# Refining an antibody Fv against Bacillus FliT

The starting design was an antibody Fv, modeled with its heavy and light chain loops spread across the helices of the Bacillus flagellar protein FliT.

Target sequence: MDKNPSSVEGLIFQTHIQRLQELMAKFVEETITKEEWKELWKLNEQCIEMMASTLEDTNKLSMKESLIPKDESQTLIKLLHESVQKVKNSNKRMEDFFD

Starting design: VH: QVQLEQSGAEVKKPGSSVKVSCKASGPRFRIYAISWVRQAPGQGLEWMGRIISFLDITNYAQKFQGRVTFTADKSTATSYMELRSLKSEDTAVYYCARAVPPFLYLVIDVWGLGTTVTVSS VL: DIVMTQSPLSLPVIPGEPASISCRSSQSNLLQQYLSALDWYLQKPGQSPQLLIYLVSYRLSGVPDRFSGSGSGTDFTLTISRVEAEDVGVYYCLQEHSPNYLTFGGGTKLEIK

Backbone model:
């Protein structure tokens, strides 16, 4: 339970996830524009960072407030941080790959 | 119009290795990830892992960690799956499949025709 | 281990009638609560799997509108409003739990009575 939709941070995260899903659908259906492609990659980076931060915050809470076992969360956090670094290293190249 | 062309069927002895190729064609192939999925005779689908070559990310399912290696040749748009120390239980059809961004979650939308690998003594 | 349980295992249907296939995760995780990473595939006899529904409810272009998906959390459903003969095959759900951990359901064989 690392989600709080009533907090400002929770609402921002949900909004980013909803927009990410919309852009994913456009990409899968090949209707995405170049500007939406740029937005998709930036949102992807932001959502990975926000997910990792949420899991880190959950790990600091008491065990009764967490729905995810601590060792599984730590593994996922590590994978997310590695992914964020790889995405950041590739962001310039992503615009070049649209075409 | 994306297509995935896989290498042909293989017959292998226990203890050996197999390397299956998967060549992508079509638009924007450089930004696609490749997932590998296998299906033993009469059984369901089993995800083996994926390679996101343009990010230098490889994710292996825990069951195959240490036994499988995914590689890619970006100049030929070809991905490879090498499975080592083969056992009879590894007899299956091996599919490559395109997985599309974003990378928090990847959608597998186009599948190759599969490569039958038979492991028998 | 997270288990994706599909039911029923076998689903004989009369053409023209509805069908419903369930997929249930043995536990919830963060991805499931924020990004509903649940997809549905059909493998027709002798063919590779093909994507039908992604992100729980998004229908891939070219998939007939008689297919729909729904659900959240740990429980997801694929619905076919009027089954046709071409719909026969094995249906699989797929869920991403983490970048290294994706699980297919065990499959549901849809067949004509």
């Amino acid at each position: 339970m690392d989600k709080n939709p009533s907090s400002v941070e929770g609402l921002i995260f949900q909004t980013h996830i909803q927009r990410l899903q919309e852009l994913m659908a456009k990409f899968v259906e090949e209707t995405i524009t170049k500007e939406e492609w740029k937005e998709l990659w930036k949102l992807n980076e932001q959502c990975i960072e926000m997910m990792a931060s949420t899991l880190e915050d959950t790990n600091k809470l008491s065990m009764k407030e967490s729905l995810i076992p601590k060792d599984e969360s730590q593994t996922l956090i590590k994978l997310l941080h590695e992914s964020v670094q790889k995405v950041k290293n590739s962001n310039k190249r992503m615009e070049d790959f649209f075409d | 119009q994306v297509q995935l062309e896989q290498s042909g069927a293989e017959v292998k002895k226990p203890g050996s290795s197999v390397k299956v190729s998967c060549k992508a064609s079509g638009p924007r192939f450089r930004i696609y990830a490749i997932s590998w999925v296998r299906q033993a005779p009469g059984q369901g689908l089993e995800w083996m892992g994926r390679i996101i070559s343009f990010l230098d990310i490889t994710n292996y399912a825990q069951k195959f960690q240490g036994r499988v290696t995914f590689t890619a040749d970006k100049s030929t748009a070809t991905s490879y799956m090498e499975l080592r120390s083969l056992k009879s239980e590894d007899t299956a059809v091996y599919y490559c499949a395109r997985a599309v961004p974003p990378f928090l979650y990847l959608v597998i939308d186009v599948w190759g025709l599969g490569t039958t690998v038979t492991v028998s003594s | 281990d997270i288990v994706m349980t599909q039911s029923p295992l076998s689903l004989p249907v009369i053409p023209g009638e509805p069908a419903s296939i369930s997929c249930r995760s043995s536990q919830s995780n963060l991805l499931q609560q924020y990004l509903s990473a649940l997809d549905w595939y059909l493998q027709k006899p002798g063919q590779s799997p093909q994507l039908l529904i992604y992100l729980v409810s998004y229908r891939l272009s070219g998939v007939p509108d008689r297919f729909s998906g729904s659900g959240s959390g740990t429980d997801f459903t694929l619905t076919i409003s009027r089954v046709e003969a071409e719909d026969v095959g094995v249906y699989y759900c797929l869920q991403e739990h983490s970048p290294n951990y994706l699980t297919f359901g065990g499959g549901t064989k849809l067949e004509i009575k």

Numbering is sequential along each chain. In CDR-H3, heavy Pro102, Phe103 and Leu104 lay against target Leu20, Met24, Leu40, Trp41, Asn44 and Ile48. Heavy Ile31 met an aromatic patch of target Phe27, Trp37 and Phe97. CDR-L1 covered target Phe13 and Met51, while light Tyr54 and Leu55 followed the helix from target Gln21 to Glu29.

All structures and effects on binding described here were computed, and none was tested by experiment. Each mutant was built on the best design so far, called the reference, and its swaps were kept only if it was favored.

## 1. Heavy p.Pro27Leu, light p.Tyr34Leu and p.His97Phe

These swaps were favored by the calculation, and the mutant became the reference. In CDR-L1, light Leu34 retained the tyrosine's packing with target Phe13 and Met51, a nonpolar surface that may suit leucine. Light Phe97 grazed target Leu76, and heavy position 27 still lacked a stable contact. No single swap could be credited.

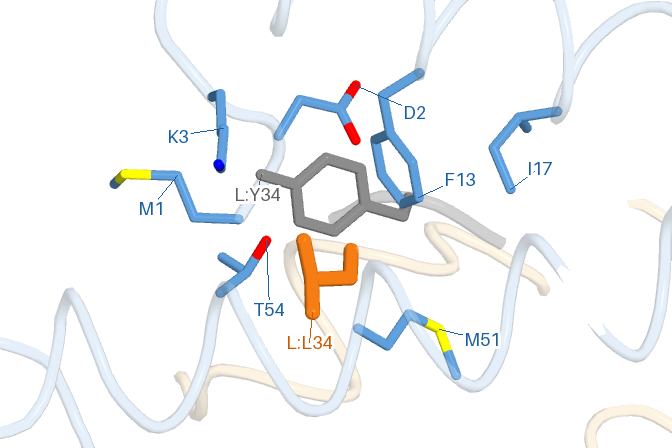
Light p.Tyr34Leu is shown with the old side chain gray, the new one orange, and target residues including Phe13 and Met51 blue. Throughout, dashed lines are the polar contacts of just the one model drawn; the text follows the consensus of the predictions, so the two can differ.

## 2. Heavy p.Ile31Gly and p.Leu55Thr, light p.Tyr54Trp

The calculation disfavored this combination. Heavy Gly31 gave up close packing with target Phe27, Trp37, Phe97 and Phe98, and heavy Thr55 lost target Trp41. Light Trp54 exchanged target Val28 for Met24. Removing hydrophobic bulk beside the aromatic residues was a likely cost.

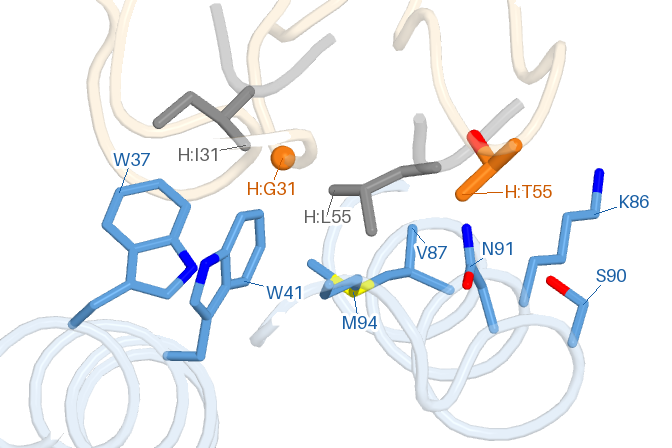
Heavy p.Leu55Thr and p.Ile31Gly are shown with target Trp37, Trp41, Val87 and Met94.

## 3. Light p.Leu30Ser and p.Tyr54Val

This pair was strongly disfavored. Light Leu30 had rested on target Leu55, and light Tyr54, a framework residue, on target Ala25 and Val28. Smaller side chains may have left both patches uncovered, but the mutant could not be placed reliably.

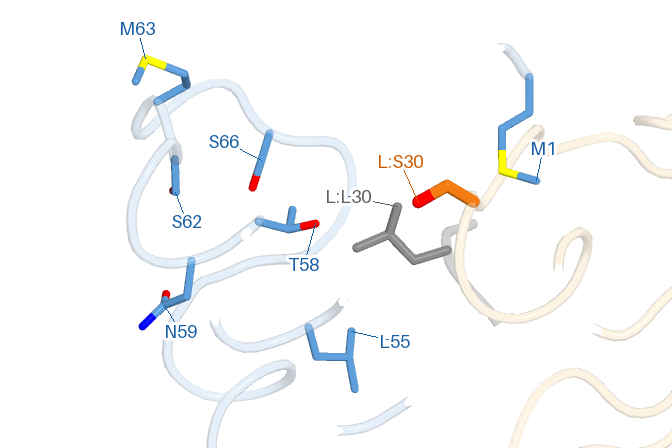
Light p.Leu30Ser is shown with target Leu55, Thr58 and Asn59.

## 4. Light p.Leu60Phe

The calculation strongly disfavored this lone CDR-L2 swap. Light Leu60 had only brushed target Val28 and Glu29, whereas phenylalanine packed against that valine. The contacts did not explain the penalty.

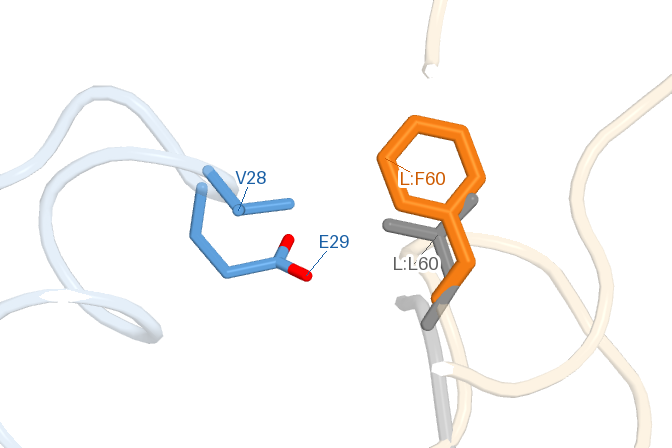
Light p.Leu60Phe is shown with target Val28 and Glu29.

## 5. Light p.Leu34His and p.Tyr54Lys

These swaps were strongly disfavored, and no dependable model of the complex emerged. Histidine's polarity may have been ill suited to target Phe13 and Met51, and lysine's charge to target Ala25 and Val28.

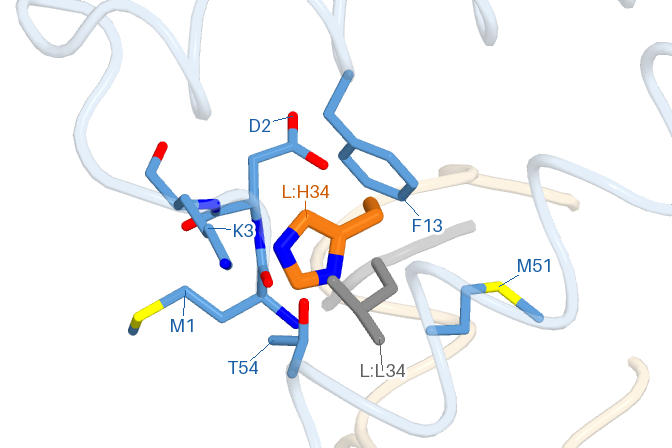
Light p.Leu34His is overlaid on the reference pose with target Phe13, Met51 and Thr54.

## 6. Heavy p.Leu27Pro and p.Leu104Ile, light p.Leu34Tyr

This mutant, combining two reversions with a CDR-H3 swap, was disfavored. Light Tyr34 kept target Phe13 but traded Met51 for Gln14. Heavy Ile104 lost target Leu80 while gaining Cys47 and a backbone hydrogen bond to Asn44, and heavy Pro27 made no lasting contact. The lost nonpolar packing may have outweighed the gains.

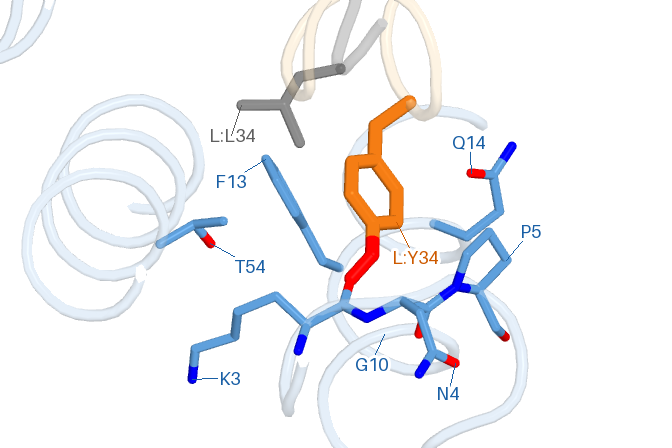
Light p.Leu34Tyr is shown with target Phe13, Gln14 and Thr54.

## 7. Light p.Ser28Val and p.Leu55Asp

The calculation strongly disfavored this pair and left its placement uncertain. Light Ser28 had scarcely reached target Leu67, while light Leu55 had lain against target Gln21. Stripping water from an aspartate at that packed position was a plausible cost.

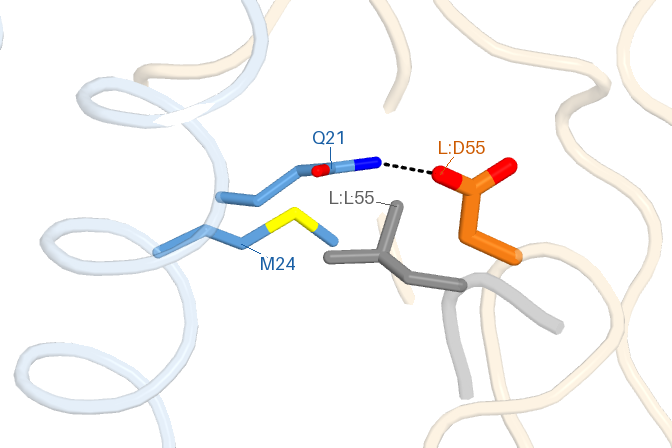
Light p.Leu55Asp is shown with target Gln21 and Met24.

## 8. Heavy p.Asp56Pro, light p.Leu30Ile and p.Pro99Ala

Together these swaps were disfavored. Heavy Pro56 lost the backbone hydrogen bond to target Lys86, perhaps because proline constrained CDR-H2. Light Ile30 left target Leu55, although the backbone of light Ala99 bonded to target Ser83. The binder also shifted, obscuring the individual effects.

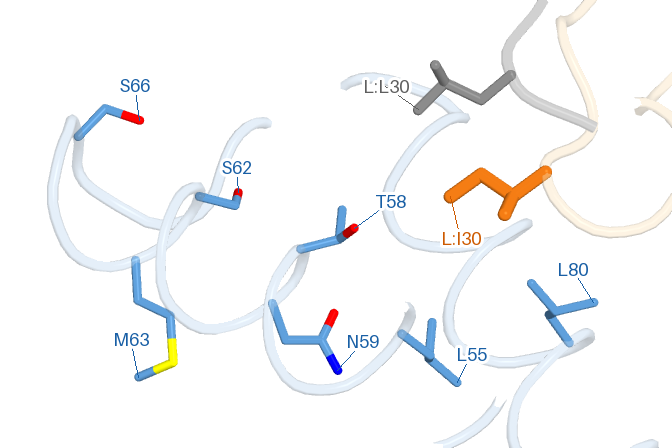
Light p.Leu30Ile is shown with target Leu55, Thr58 and Leu80.

## 9. Light p.Gln33Ile and p.Tyr54Val

This mutant was strongly disfavored and yielded no trustworthy binding geometry. Light Gln33 had merely skimmed target Met1. Because mutant 3 shared the valine swap and fared similarly, suspicion fell on removing the ring from target Ala25 and Val28.

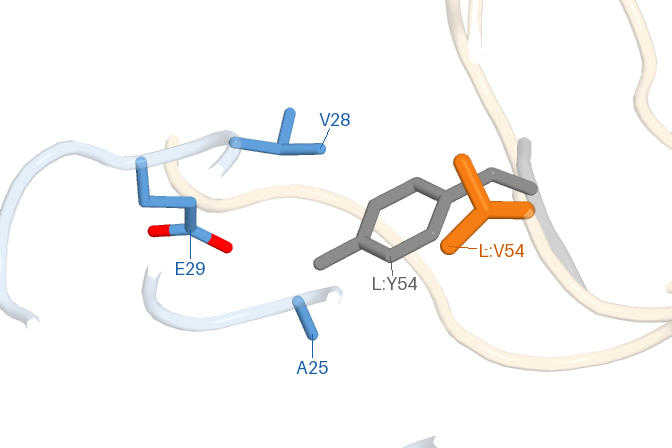
Light p.Tyr54Val is shown with target Ala25, Val28 and Glu29.

## 10. Heavy p.Ile31Leu

The calculation was essentially indifferent to this swap, so isoleucine stayed. Leucine covered the same target residues, Phe27, Trp37, Phe97 and Phe98, suggesting that hydrophobic bulk mattered more here than branching.

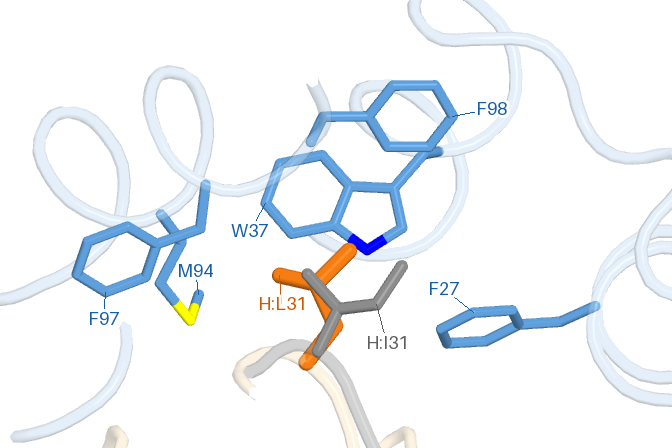
Heavy p.Ile31Leu is shown with target Phe27, Trp37, Phe97 and Phe98.

## 11. Heavy p.Pro102Phe and p.Leu104Phe

This CDR-H3 pair was favored by the calculation and entered the reference. Heavy Phe102 kept target Met24 and Leu40, gave up Leu20 and Asn44, and reached Phe27. Heavy Phe104 kept target Ile48 and Met51 but lost Leu80. Larger rings may have filled the hydrophobic space between helices more fully, though neither swap was tried alone.

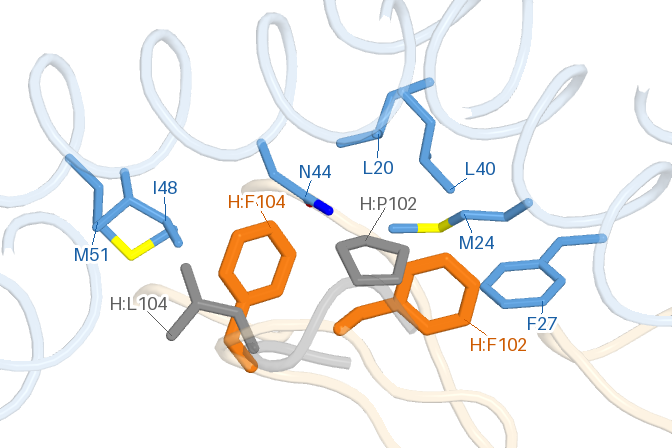
Heavy p.Pro102Phe and p.Leu104Phe are shown with target Met24, Phe27, Leu40, Ile48 and Met51.

## 12. Heavy p.Asp56Ser, light p.Leu55Arg and p.Asn100Ser

Against the updated reference, these swaps were strongly disfavored. Heavy Ser56 preserved the backbone hydrogen bond to target Lys86 but lost the salt bridge. Light Arg55 replaced packing on target Met24 with a hydrogen bond to Gln21, and light position 100 stayed marginal. Losing the charge pair, the nonpolar contact or both could have been responsible.

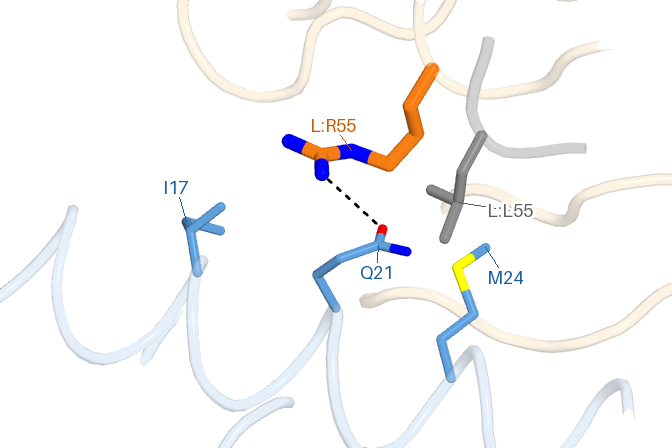
Light p.Leu55Arg is shown with target Ile17, Gln21 and Met24.

## 13. Light p.Leu35Phe

The calculation favored this single CDR-L1 swap, which was carried forward. Phenylalanine retained target Gln21 and Met24 and extended to Ile17, probably covering more of that helix face. Elsewhere, the backbone of heavy Phe103 gained a hydrogen bond to target Asn44, so some benefit may have been indirect.

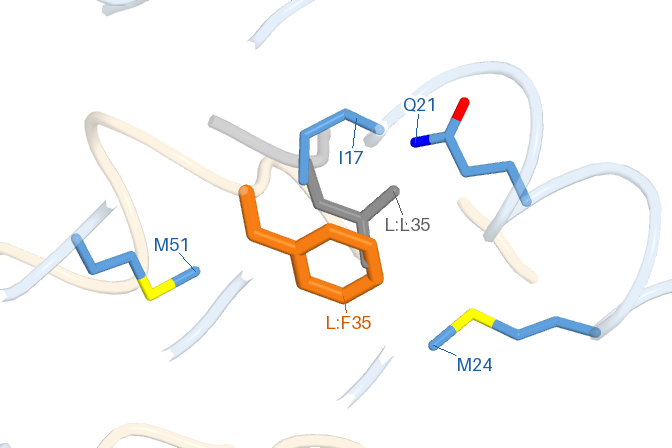
Light p.Leu35Phe is shown with target Ile17, Gln21, Met24 and Met51.

## 14. Heavy p.Phe103Tyr and p.Phe104Trp, light p.Asn100Arg

This set was strongly disfavored. Heavy Tyr103 lost target Trp41, Ile48, Val84 and Val87, along with the bond to Asn44. Heavy Trp104 lost target Leu20 and Cys47, while light Arg100, like the asparagine, hardly met target Leu79. The added hydroxyl or the larger ring may have unseated CDR-H3.

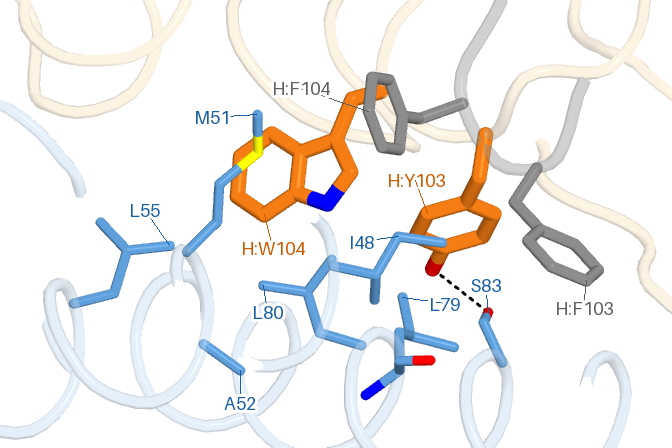
Heavy p.Phe103Tyr and p.Phe104Trp are shown with target Ile48, Met51, Leu79, Leu80 and Ser83.

## 15. Heavy p.Arg30Leu and p.Asp109Ile, light p.Tyr54Met

The calculation disfavored these swaps. Heavy Ile109 removed a negative charge near target Glu30 and contacted target Val28. However, heavy Leu30 lost a hydrogen bond to the backbone of target Asp99, and light Met54 lost one to target Glu29. The added nonpolar contact apparently did not compensate.

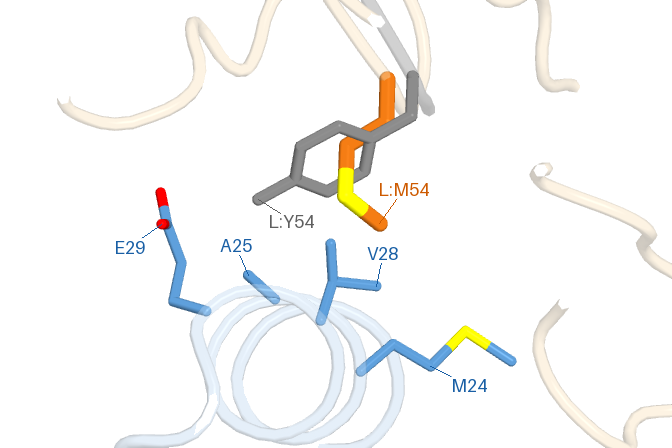
Light p.Tyr54Met is shown with target Met24, Ala25, Val28 and Glu29.

## 16. Light p.Leu30Asn and p.Leu55Asp

This pair was strongly disfavored, and its position on FliT was unresolved. Light Leu30 had contacted target Ser73 and Ile77, and light Leu55 target Gln21 and Met24. As in mutants 7 and 12, charge at light position 55 was a possible cause.

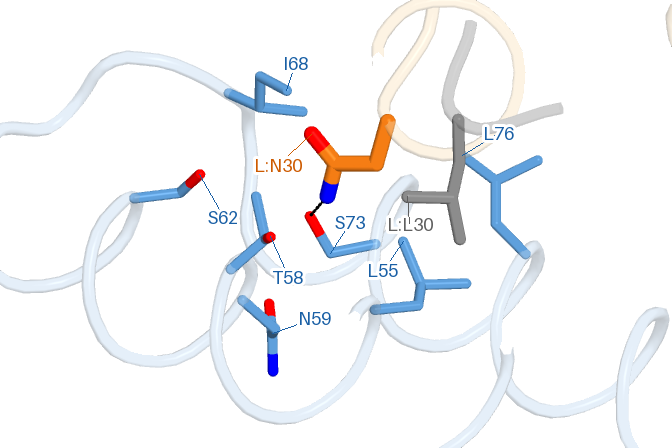
Light p.Leu30Asn is shown with target Leu55, Ser73 and Leu76.

## The final design and what FliT wants

Mutant 13 was the best overall, strongly favored over the start and with a confidently predicted interface. It carried heavy p.Pro27Leu, p.Pro102Phe and p.Leu104Phe, and light p.Tyr34Leu, p.Leu35Phe and p.His97Phe.

Final design: VH: QVQLEQSGAEVKKPGSSVKVSCKASGLRFRIYAISWVRQAPGQGLEWMGRIISFLDITNYAQKFQGRVTFTADKSTATSYMELRSLKSEDTAVYYCARAVPFFFYLVIDVWGLGTTVTVSS VL: DIVMTQSPLSLPVIPGEPASISCRSSQSNLLQQLFSALDWYLQKPGQSPQLLIYLVSYRLSGVPDRFSGSGSGTDFTLTISRVEAEDVGVYYCLQEFSPNYLTFGGGTKLEIK

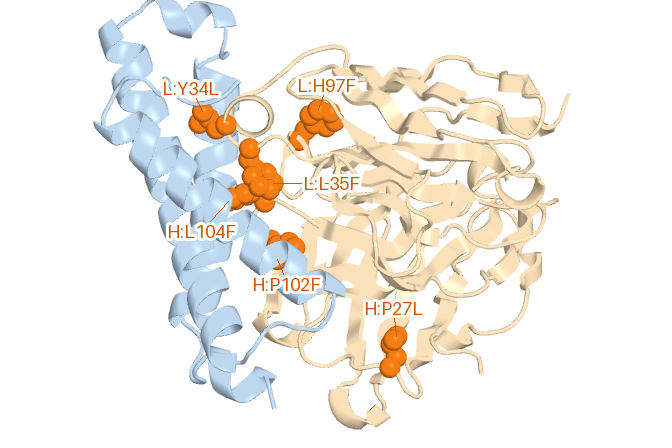
The final complex is shown with the target pale blue, the binder pale orange, and side chains that differ from the start as orange spheres.

The predictions favor a hydrophobic center, with phenylalanines at heavy positions 102 to 104 against target Met24, Phe27, Trp41, Ile48 and Met51. Around it, they favor isoleucine or leucine at heavy 31 for the aromatic patch, leucine at light 34 for target Phe13 and Met51, and phenylalanine at light 35, the only gain traced to a single swap.

They also favor keeping light Leu30, Tyr54 and Leu55 for packing, and heavy Arg30 and Asp56 for polar contacts, although these were changed only alongside other residues. With the same caution, they argue against charge at light 54 or 55, smaller side chains at heavy 31 and 55, and tyrosine with tryptophan at heavy 103 and 104. Extra bulk is not a general remedy, since phenylalanine at light 60 was strongly disfavored on its own: the predictions favor nonpolar side chains sized to each patch, with the surrounding hydrogen bonds preserved.